Antibody variants against a DUF5753 domain-containing protein

Target, a DUF5753 domain-containing protein from Streptomycetaceae: MSQHERDRERDREREQEREREQGRLRAVFEAVLASALAGRGVPTCVGLDMETEDALWAIEVARPDVSPELVAAARRAFAGQLDGSNSARERERIARRFAAPEG

Starting antibody Fv, with heavy and light chains each numbered sequentially: VH: EVQLVQSGAEVKKPGSSVKVSCKASGGTLSNYYISWVRQAPGQGLEWMGAIYPIFGRTNYAQKFQGRVTITADESTSTAYMELSSLRSEDTAVYYCARRESSSGVFAYWGQGTLVTVSS VL: NFMLTQPHSVSESPGKTVTISCTRSSGSYGSKYFQWYQQRPGSAPTTVIYENNKRPSGVPDRFSGSIDSSSNSASLTISGLKTEDEADYYCQSFDSSNRITIFGGGTKLTVL

Modelled complex:
Amino acid sequence: MSQHERDRERDREREQEREREQGRLRAVFEAVLASALAGRGVPTCVGLDMETEDALWAIEVARPDVSPELVAAARRAFAGQLDGSNSARERERIARRFAAPEG
Amino acid sequence: EVQLVQSGAEVKKPGSSVKVSCKASGGTLSNYYISWVRQAPGQGLEWMGAIYPIFGRTNYAQKFQGRVTITADESTSTAYMELSSLRSEDTAVYYCARRESSSGVFAYWGQGTLVTVSS
Amino acid sequence: NFMLTQPHSVSESPGKTVTISCTRSSGSYGSKYFQWYQQRPGSAPTTVIYENNKRPSGVPDRFSGSIDSSSNSASLTISGLKTEDEADYYCQSFDSSNRITIFGGGTKLTVL
Repeated sequence: MSQHERDRERDREREQEREREQGRLRAVFEAVLASALAGRGVPTCVGLDMETEDALWAIEVARPDVSPELVAAARRAFAGQLDGSNSARERERIARRFAAPEG
Repeated sequence: EVQLVQSGAEVKKPGSSVKVSCKASGGTLSNYYISWVRQAPGQGLEWMGAIYPIFGRTNYAQKFQGRVTITADESTSTAYMELSSLRSEDTAVYYCARRESSSGVFAYWGQGTLVTVSS
Repeated sequence: NFMLTQPHSVSESPGKTVTISCTRSSGSYGSKYFQWYQQRPGSAPTTVIYENNKRPSGVPDRFSGSIDSSSNSASLTISGLKTEDEADYYCQSFDSSNRITIFGGGTKLTVL
């Protein structure tokens, strides 16, 4: 087996593992969303990022009058976890703060 | 721009409580975790806990669980830290600091509040 | 929870290079970022390195940060050492999953 064939095999294995992990995270997100809607809380340490957890807490706090917009916002936050945009926005915000000299 | 301004120094007796305030000026606390960090004389920095003011969500270091209460008033952009059952070992400078991102960095620190616990 | 271990003190002559280590105890944690703070007597800490190796505006480029994931550690390196660099230095890491902040014990840098 050539070096290029070994490299392609490793890449395929990494992609499969990443897809399995994202599938696990999606299942976790849906379970926690259901928990927040039912008033059973938003657990931490389950792999959701802070923006997603905070959006799910906003649903818990809004009960019993949870709007569709709050649910949509939580789904956008989770999509931002999966595609990396949550992290990118945070890094941009902190870079701007440290670029301006403070007295 | 953003400044965290803390309440003044306090002298307390053992067994009493102290409540230190931390007011944001030129900005807000709403979407930021506010931490409290203390430093005893000649000692290192010690994280006590934090609050996310918009939801009142708190997290405390295990060492301070049961003695520390962190609160916030969004309408005044002020966070508070109350430490009860004071002992001489609680003599320290108490800082508030704003966590800027999920990386955990503190870009803004209050000036510090000296709390002296003595008989 | 994890701990961050720093040497208690380091010393070096002006113009030389010093490296301060910060080792995180074992375990898997949410955030992989290390921060470094400088503290002079009577003052609040100030950030000299954030997110492993980034410098705030106004921090000289002779300050640099690095990580070594194989040893679960970070380092602050100060080259061209100046007497004004004499201060206490703290590393810090953050467990984003549990929202816990951990500081190292601090390192006193003496410039001889």

All structures and binding outcomes here were computed, and none was measured by experiment.

The first mutant carried heavy R57N, replacing an arginine that formed a salt bridge with target D54 and lay against target W57. The bottom line was poorer predicted binding than the starting design, which remained the baseline. No reliable pose emerged, but a short, neutral asparagine probably could not replace the charge pair.

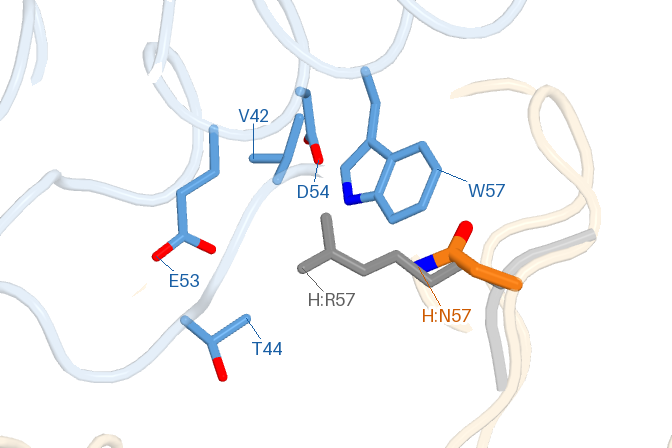
Heavy R57N overlaid on the earlier pose, with the old side chain gray, the new one orange, and target residues including E53, D54 and W57 blue. In every panel, a dashed line is a polar contact in that particular model; only those that persist from model to model count as bonds in the text.

Light N98T changed a CDR-L3 residue that only grazed target C45. This mutant was expected to bind about as well as the baseline and was not kept. Threonine made the same marginal contact, suggesting that neither side chain contributed much.

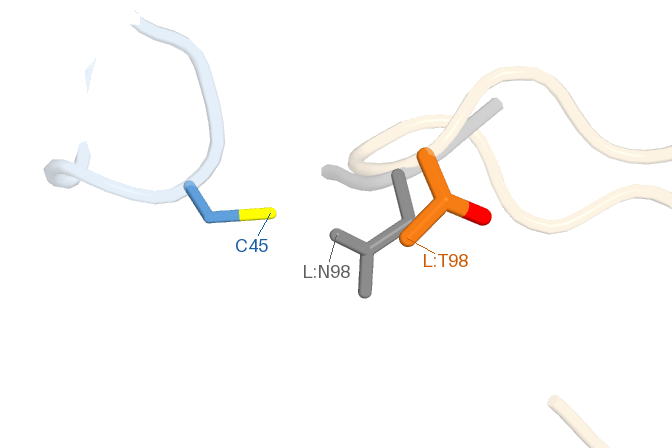
Light N98T beside target C45.

Heavy A107M replaced a CDR-H3 alanine resting on target F98. In the prediction, the edit seemed to hurt badly. The complex could not be modelled with confidence; methionine may have been too long for the space beside that ring.

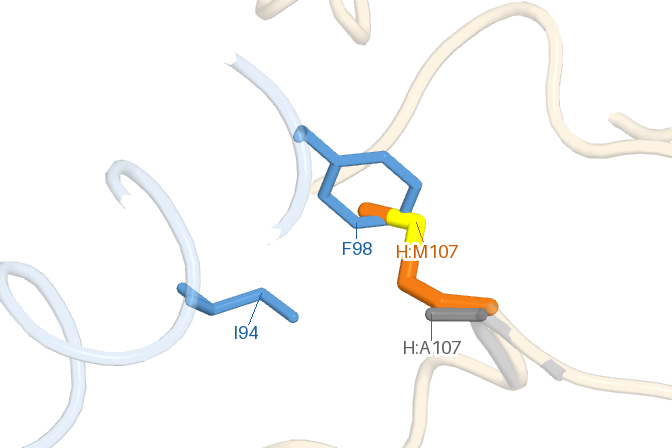
Heavy A107M overlaid on the earlier pose, with target I94 and F98.

Heavy V105A altered a CDR-H3 valine nestled against target I94 and F98. The mutant was a much weaker predicted hit than the baseline. Its pose was uncertain, but losing two methyl groups plausibly left this hydrophobic patch poorly covered.

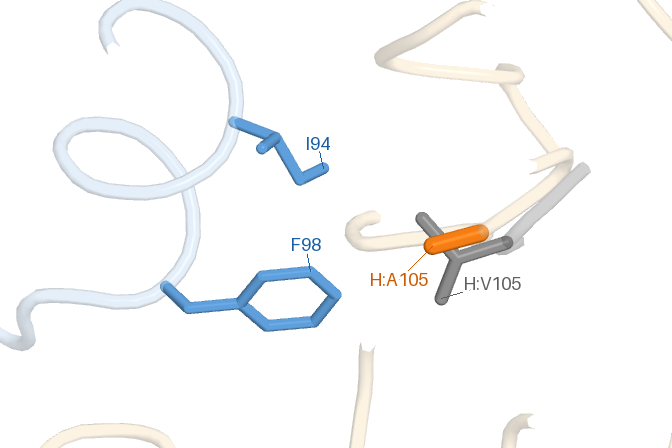
Heavy V105A with target I94 and F98.

Light Y50R exchanged a framework tyrosine that also touched target I94 and F98. Computed binding afterward was far weaker. No dependable structure resulted, though a charged side chain would likely suit these nonpolar neighbours less than an aromatic ring did.

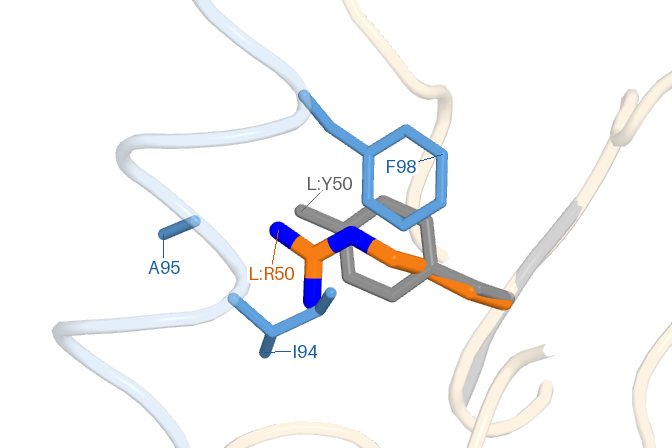
Light Y50R overlaid on the earlier pose, with target I94, A95 and F98.

Heavy Y52H/S102W came with light P56I. Heavy Y52 had brushed target D54, heavy S102 had touched target M50 and hydrogen-bonded to target E90, and light P56 had rested on target F98. The net result was poorer predicted binding. Crowding by tryptophan was one possible cause, but the pose was unresolved and no edit was isolated.

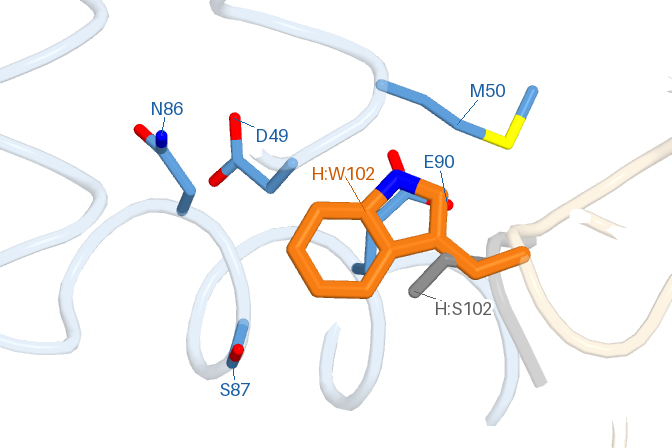
Heavy S102W with target M50, S87 and E90.

Heavy S101D and light S96M/S97M replaced serines contacting target E90, M50 and C45, respectively. This mutant was expected to bind less tightly than the baseline. It had no trustworthy pose; aspartate might have repelled target E90, or the methionines might have crowded CDR-L3.

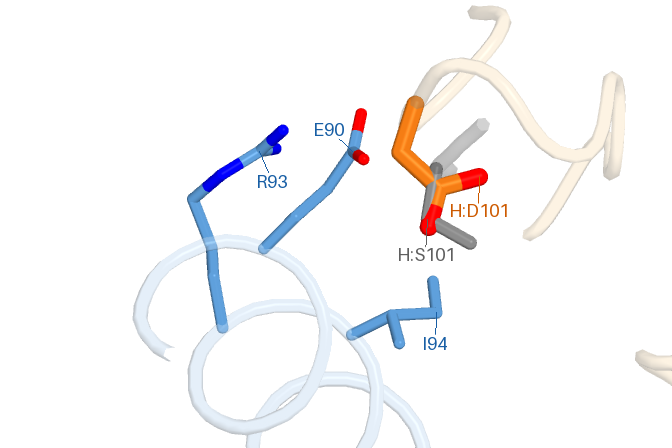
Heavy S101D with target E90, R93 and I94.

Heavy Y52L changed the CDR-H2 tyrosine that skimmed target D54. The edit seemed to help predicted binding, and this mutant became the baseline. Leucine packed against target D54, heavy F55 reached target A55, and heavy A107 gained a backbone hydrogen bond to target R97. Heavy Y32 traded its hydrogen bond to target R97 for contact with target R93. Target R97 also lost its packing with heavy E100 and its proximity to the like-charged heavy R98. The smaller leucine probably let the loops settle more comfortably.

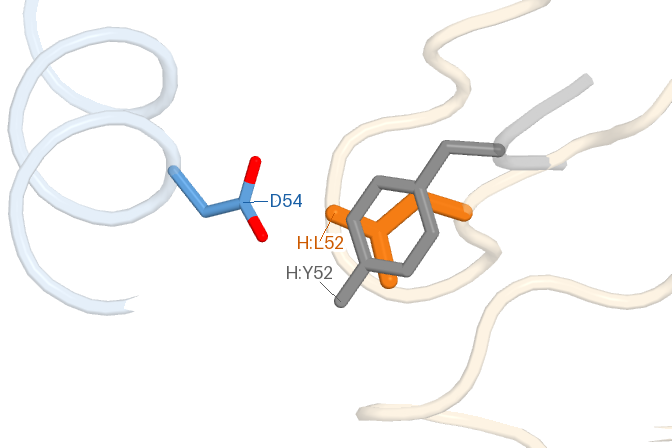
Heavy Y52L beside target D54.

Light S57R replaced a CDR-L2 serine that touched target A99 and shared a backbone hydrogen bond with target F98. Modelled binding afterward was stronger, and the edit joined the baseline. Arginine kept that bond, added hydrogen bonds to the backbone of target R96, R97 and A99, and lay along target A99, A100 and P101. Its reach toward carbonyls at the helix end likely outweighed a lost contact between heavy E100 and target I94.

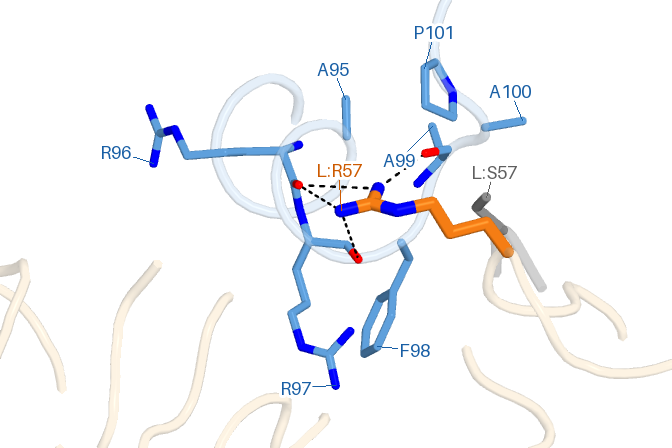
Light S57R with target A95 through P101.

Heavy Y33K/E100Y was combined with light R57Y. Heavy Y33 had packed against and hydrogen-bonded to target D54, heavy E100 had grazed target R93 and I94, and light R57 had held the helix end. The bottom line was far poorer predicted binding. Heavy K33 formed a salt bridge with target D54 and heavy Y100 packed against target E90, R93 and I94. However, light Y57 lacked arginine's extra hydrogen bonds, and heavy S102 lost its bonds to target E90. These losses may together have outweighed the gains.

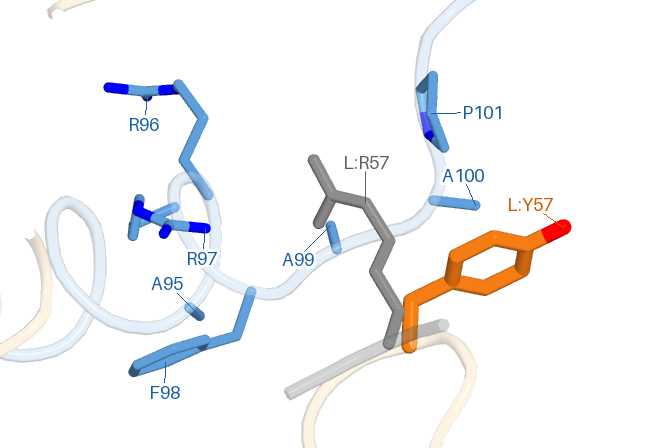
Light R57Y with target A95 through P101.

Heavy R57D changed the CDR-H2 arginine that paired with target D54 and leaned on target W57. The mutant was expected to bind much less tightly than the baseline. Although no clear pose emerged, repulsion from target E53 and D54 would explain why an acid cost more than neutral asparagine had on the earlier baseline.

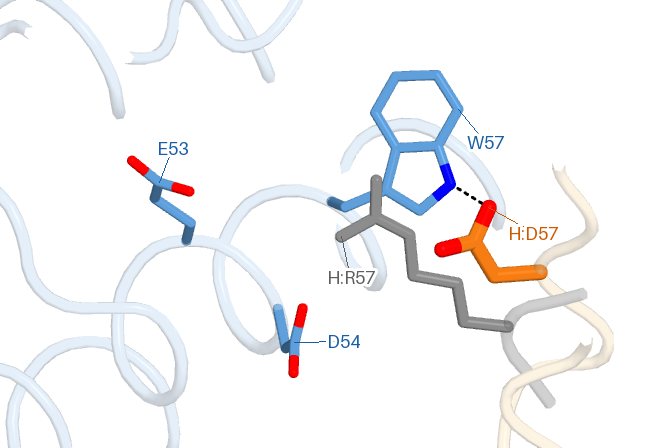
Heavy R57D with target E53, D54 and W57.

Heavy Y32E/R57N/A107V replaced the tyrosine on target R93, the arginine on target D54 and W57, and the alanine on target R97 and F98. The combination seemed to hurt predicted binding severely. The pose shifted: heavy E32 had no lasting contact, heavy N57 touched target W57 and A58 without a salt bridge, and heavy V107 added contact with target I94. The missing bridge probably contributed, since heavy R57N had also hurt alone.

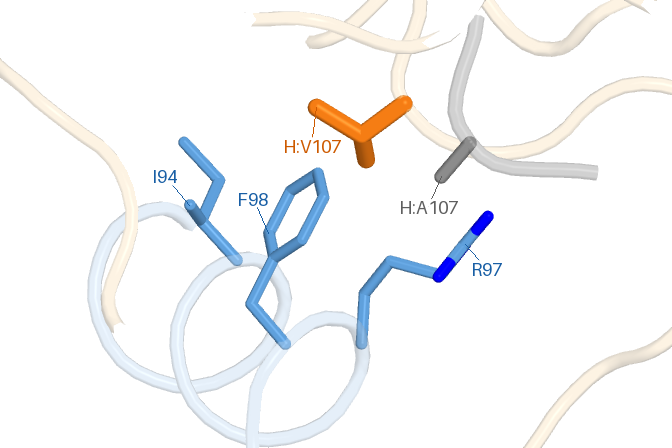
Heavy A107V with target I94, R97 and F98.

Heavy S102G came with light R57S/S97L. The old residues had, respectively, hydrogen-bonded to target E90, held the helix end, and brushed target T44 and C45. This was a far weaker predicted hit than the baseline. Its placement was uncertain, and lost side-chain hydrogen bonds or leucine's bulk could have been responsible.

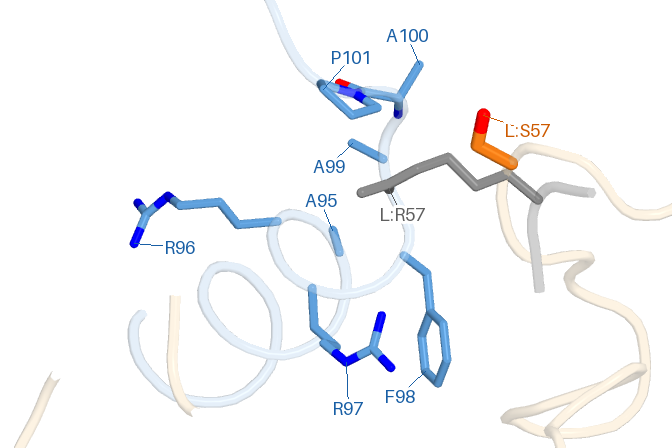
Light R57S with target A95 through P101.

Heavy L52N/S101R accompanied light R99V. Heavy L52 had touched target D54, heavy S101 had met target E90 and I94, and light R99 had held target M50 while forming salt bridges with target E53 and D54. Computed binding afterward was much weaker. Heavy R101 reached target M50 and paired with target D54, but heavy N52 scarcely met that aspartate and light V99 made no stable contact. The new salt bridge apparently could not make up for the losses.

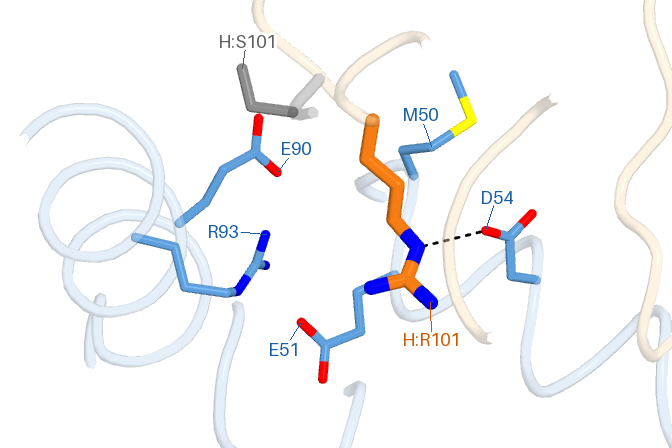
Heavy S101R, with the old binder overlaid on the new pose, near target M50, D54 and E90.

Heavy Y33N/F55Y and light R99Y changed three partners of target D54. Heavy F55 had also covered target A55 and A58, and light R99 had engaged target M50 and E53. The net result was much poorer predicted binding. No convincing pose was found, but disruption of the polar network around target D54 was a plausible cause.

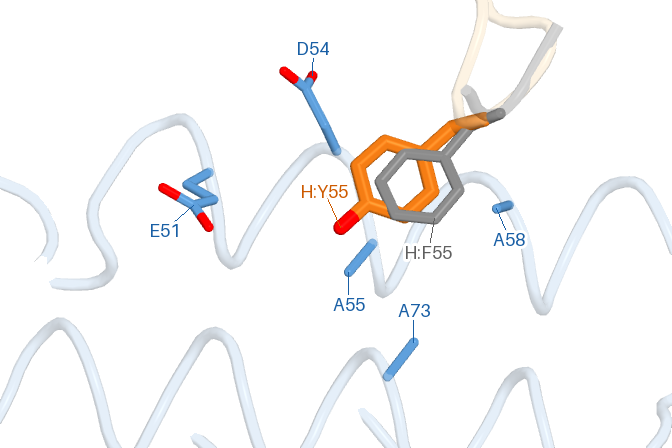
Heavy F55Y overlaid on the earlier pose, with target D54, A55 and A58.

Light S97L alone replaced the serine lightly touching target T44 and C45. The mutant was expected to bind far less tightly than the baseline. Leucine packed against target C45 and made a backbone hydrogen bond to target T44. Elsewhere, heavy Y33 and F55 lost packing with target D54 and A55, respectively, and light R57 lost its bond to target R96. The local contacts did not explain the drop; added bulk may have nudged the wider interface.

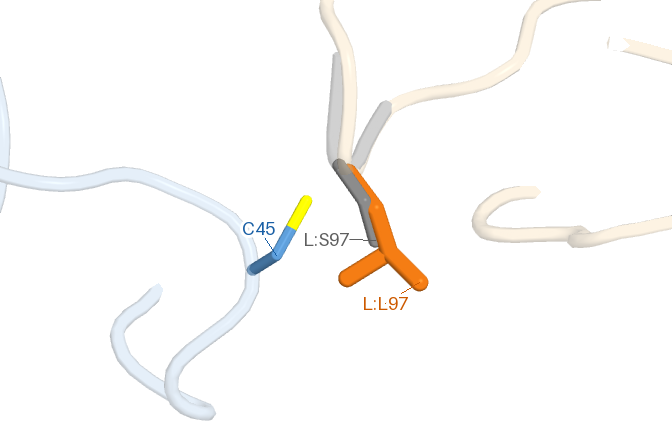
Light S97L, with the old binder overlaid on the new pose, beside target C45.

Light R55S/P56L/R57S changed a CDR-L2 stretch whose residues, in order, grazed, packed against and hydrogen-bonded to target F98. The edits seemed to hurt greatly in the prediction. The pose was undetermined, but reversing the favorable light S57R edit probably accounted for some of the loss.

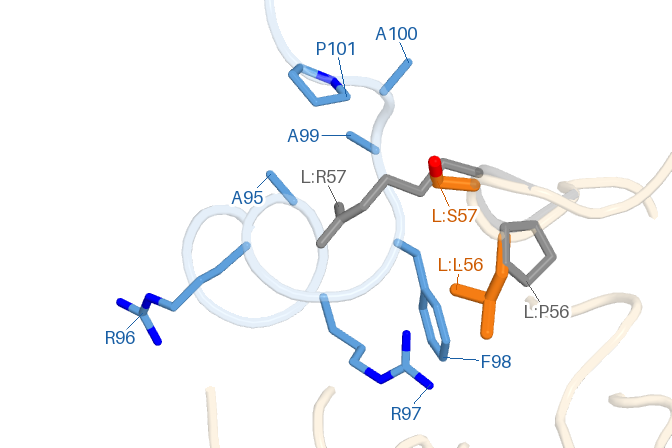
Light P56L/R57S overlaid on the earlier pose, with target A95 through P101.

Heavy A107G came with light R57V/F94Y. Heavy A107 had rested on target R97 and F98, light R57 had held the helix end, and light F94 had covered target M50. The mutant was a stronger predicted hit than the baseline and replaced it. Heavy G107 lost its packing but kept the backbone hydrogen bond to target R97. Light V57 lost arginine's extra bonds, kept the backbone bond to target F98, and packed against target F98, A99 and A100. Light Y94 stayed on target M50. The contacts did not clearly explain the gain, and no single edit could be credited, though the fit around target F98 may have eased.

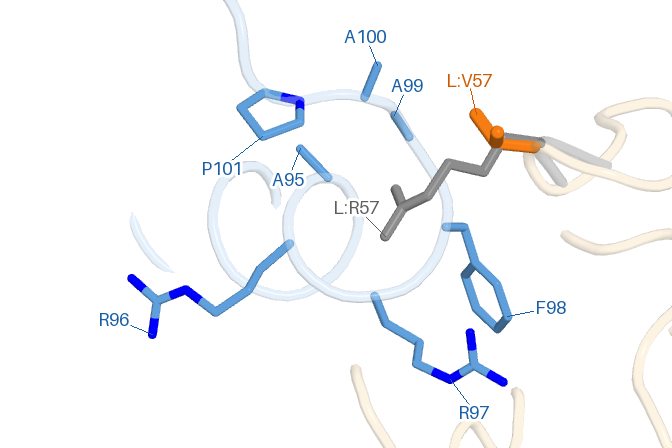
Light R57V with target A95 through P101.

That mutant was the best overall, carrying heavy Y52L/A107G and light S57V/F94Y relative to the start. Its interface was modelled confidently, and its predicted binding was far better than the starting design's.

Final sequence: VH: EVQLVQSGAEVKKPGSSVKVSCKASGGTLSNYYISWVRQAPGQGLEWMGAILPIFGRTNYAQKFQGRVTITADESTSTAYMELSSLRSEDTAVYYCARRESSSGVFGYWGQGTLVTVSS VL: NFMLTQPHSVSESPGKTVTISCTRSSGSYGSKYFQWYQQRPGSAPTTVIYENNKRPVGVPDRFSGSIDSSSNSASLTISGLKTEDEADYYCQSYDSSNRITIFGGGTKLTVL

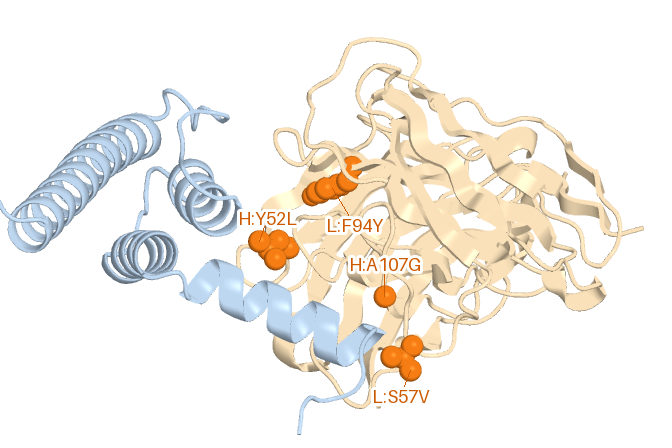
The whole final complex, with the target pale blue, the binder pale orange, and side chains that differ from the start as orange spheres.

The predictions favored a binder that held two regions of this target. Around acidic target E53 and D54, they favored positive charge at heavy R57 and leucine over tyrosine at heavy 52. Heavy Y33, heavy F55 and light R99 supplied hydrogen bonding, packing and salt bridges there, although they were edited only in combinations.

Around target I94, R97 and F98, they favored hydrophobic cover from heavy V105 and light Y50, supported by light P56, and a very small residue at heavy 107. Light 57 bonded to the target through its backbone and did well as arginine or, alongside other edits, valine. The best design also kept small, polar heavy S101 and S102 at target E90 and an aromatic ring at light 94 on target M50.

The predictions argued against an acid or asparagine at heavy 57, arginine at light 50, trimming heavy V105, and bulk at heavy 107 or light 97. They gave little reason to pursue a new local contact when established ones were lost elsewhere.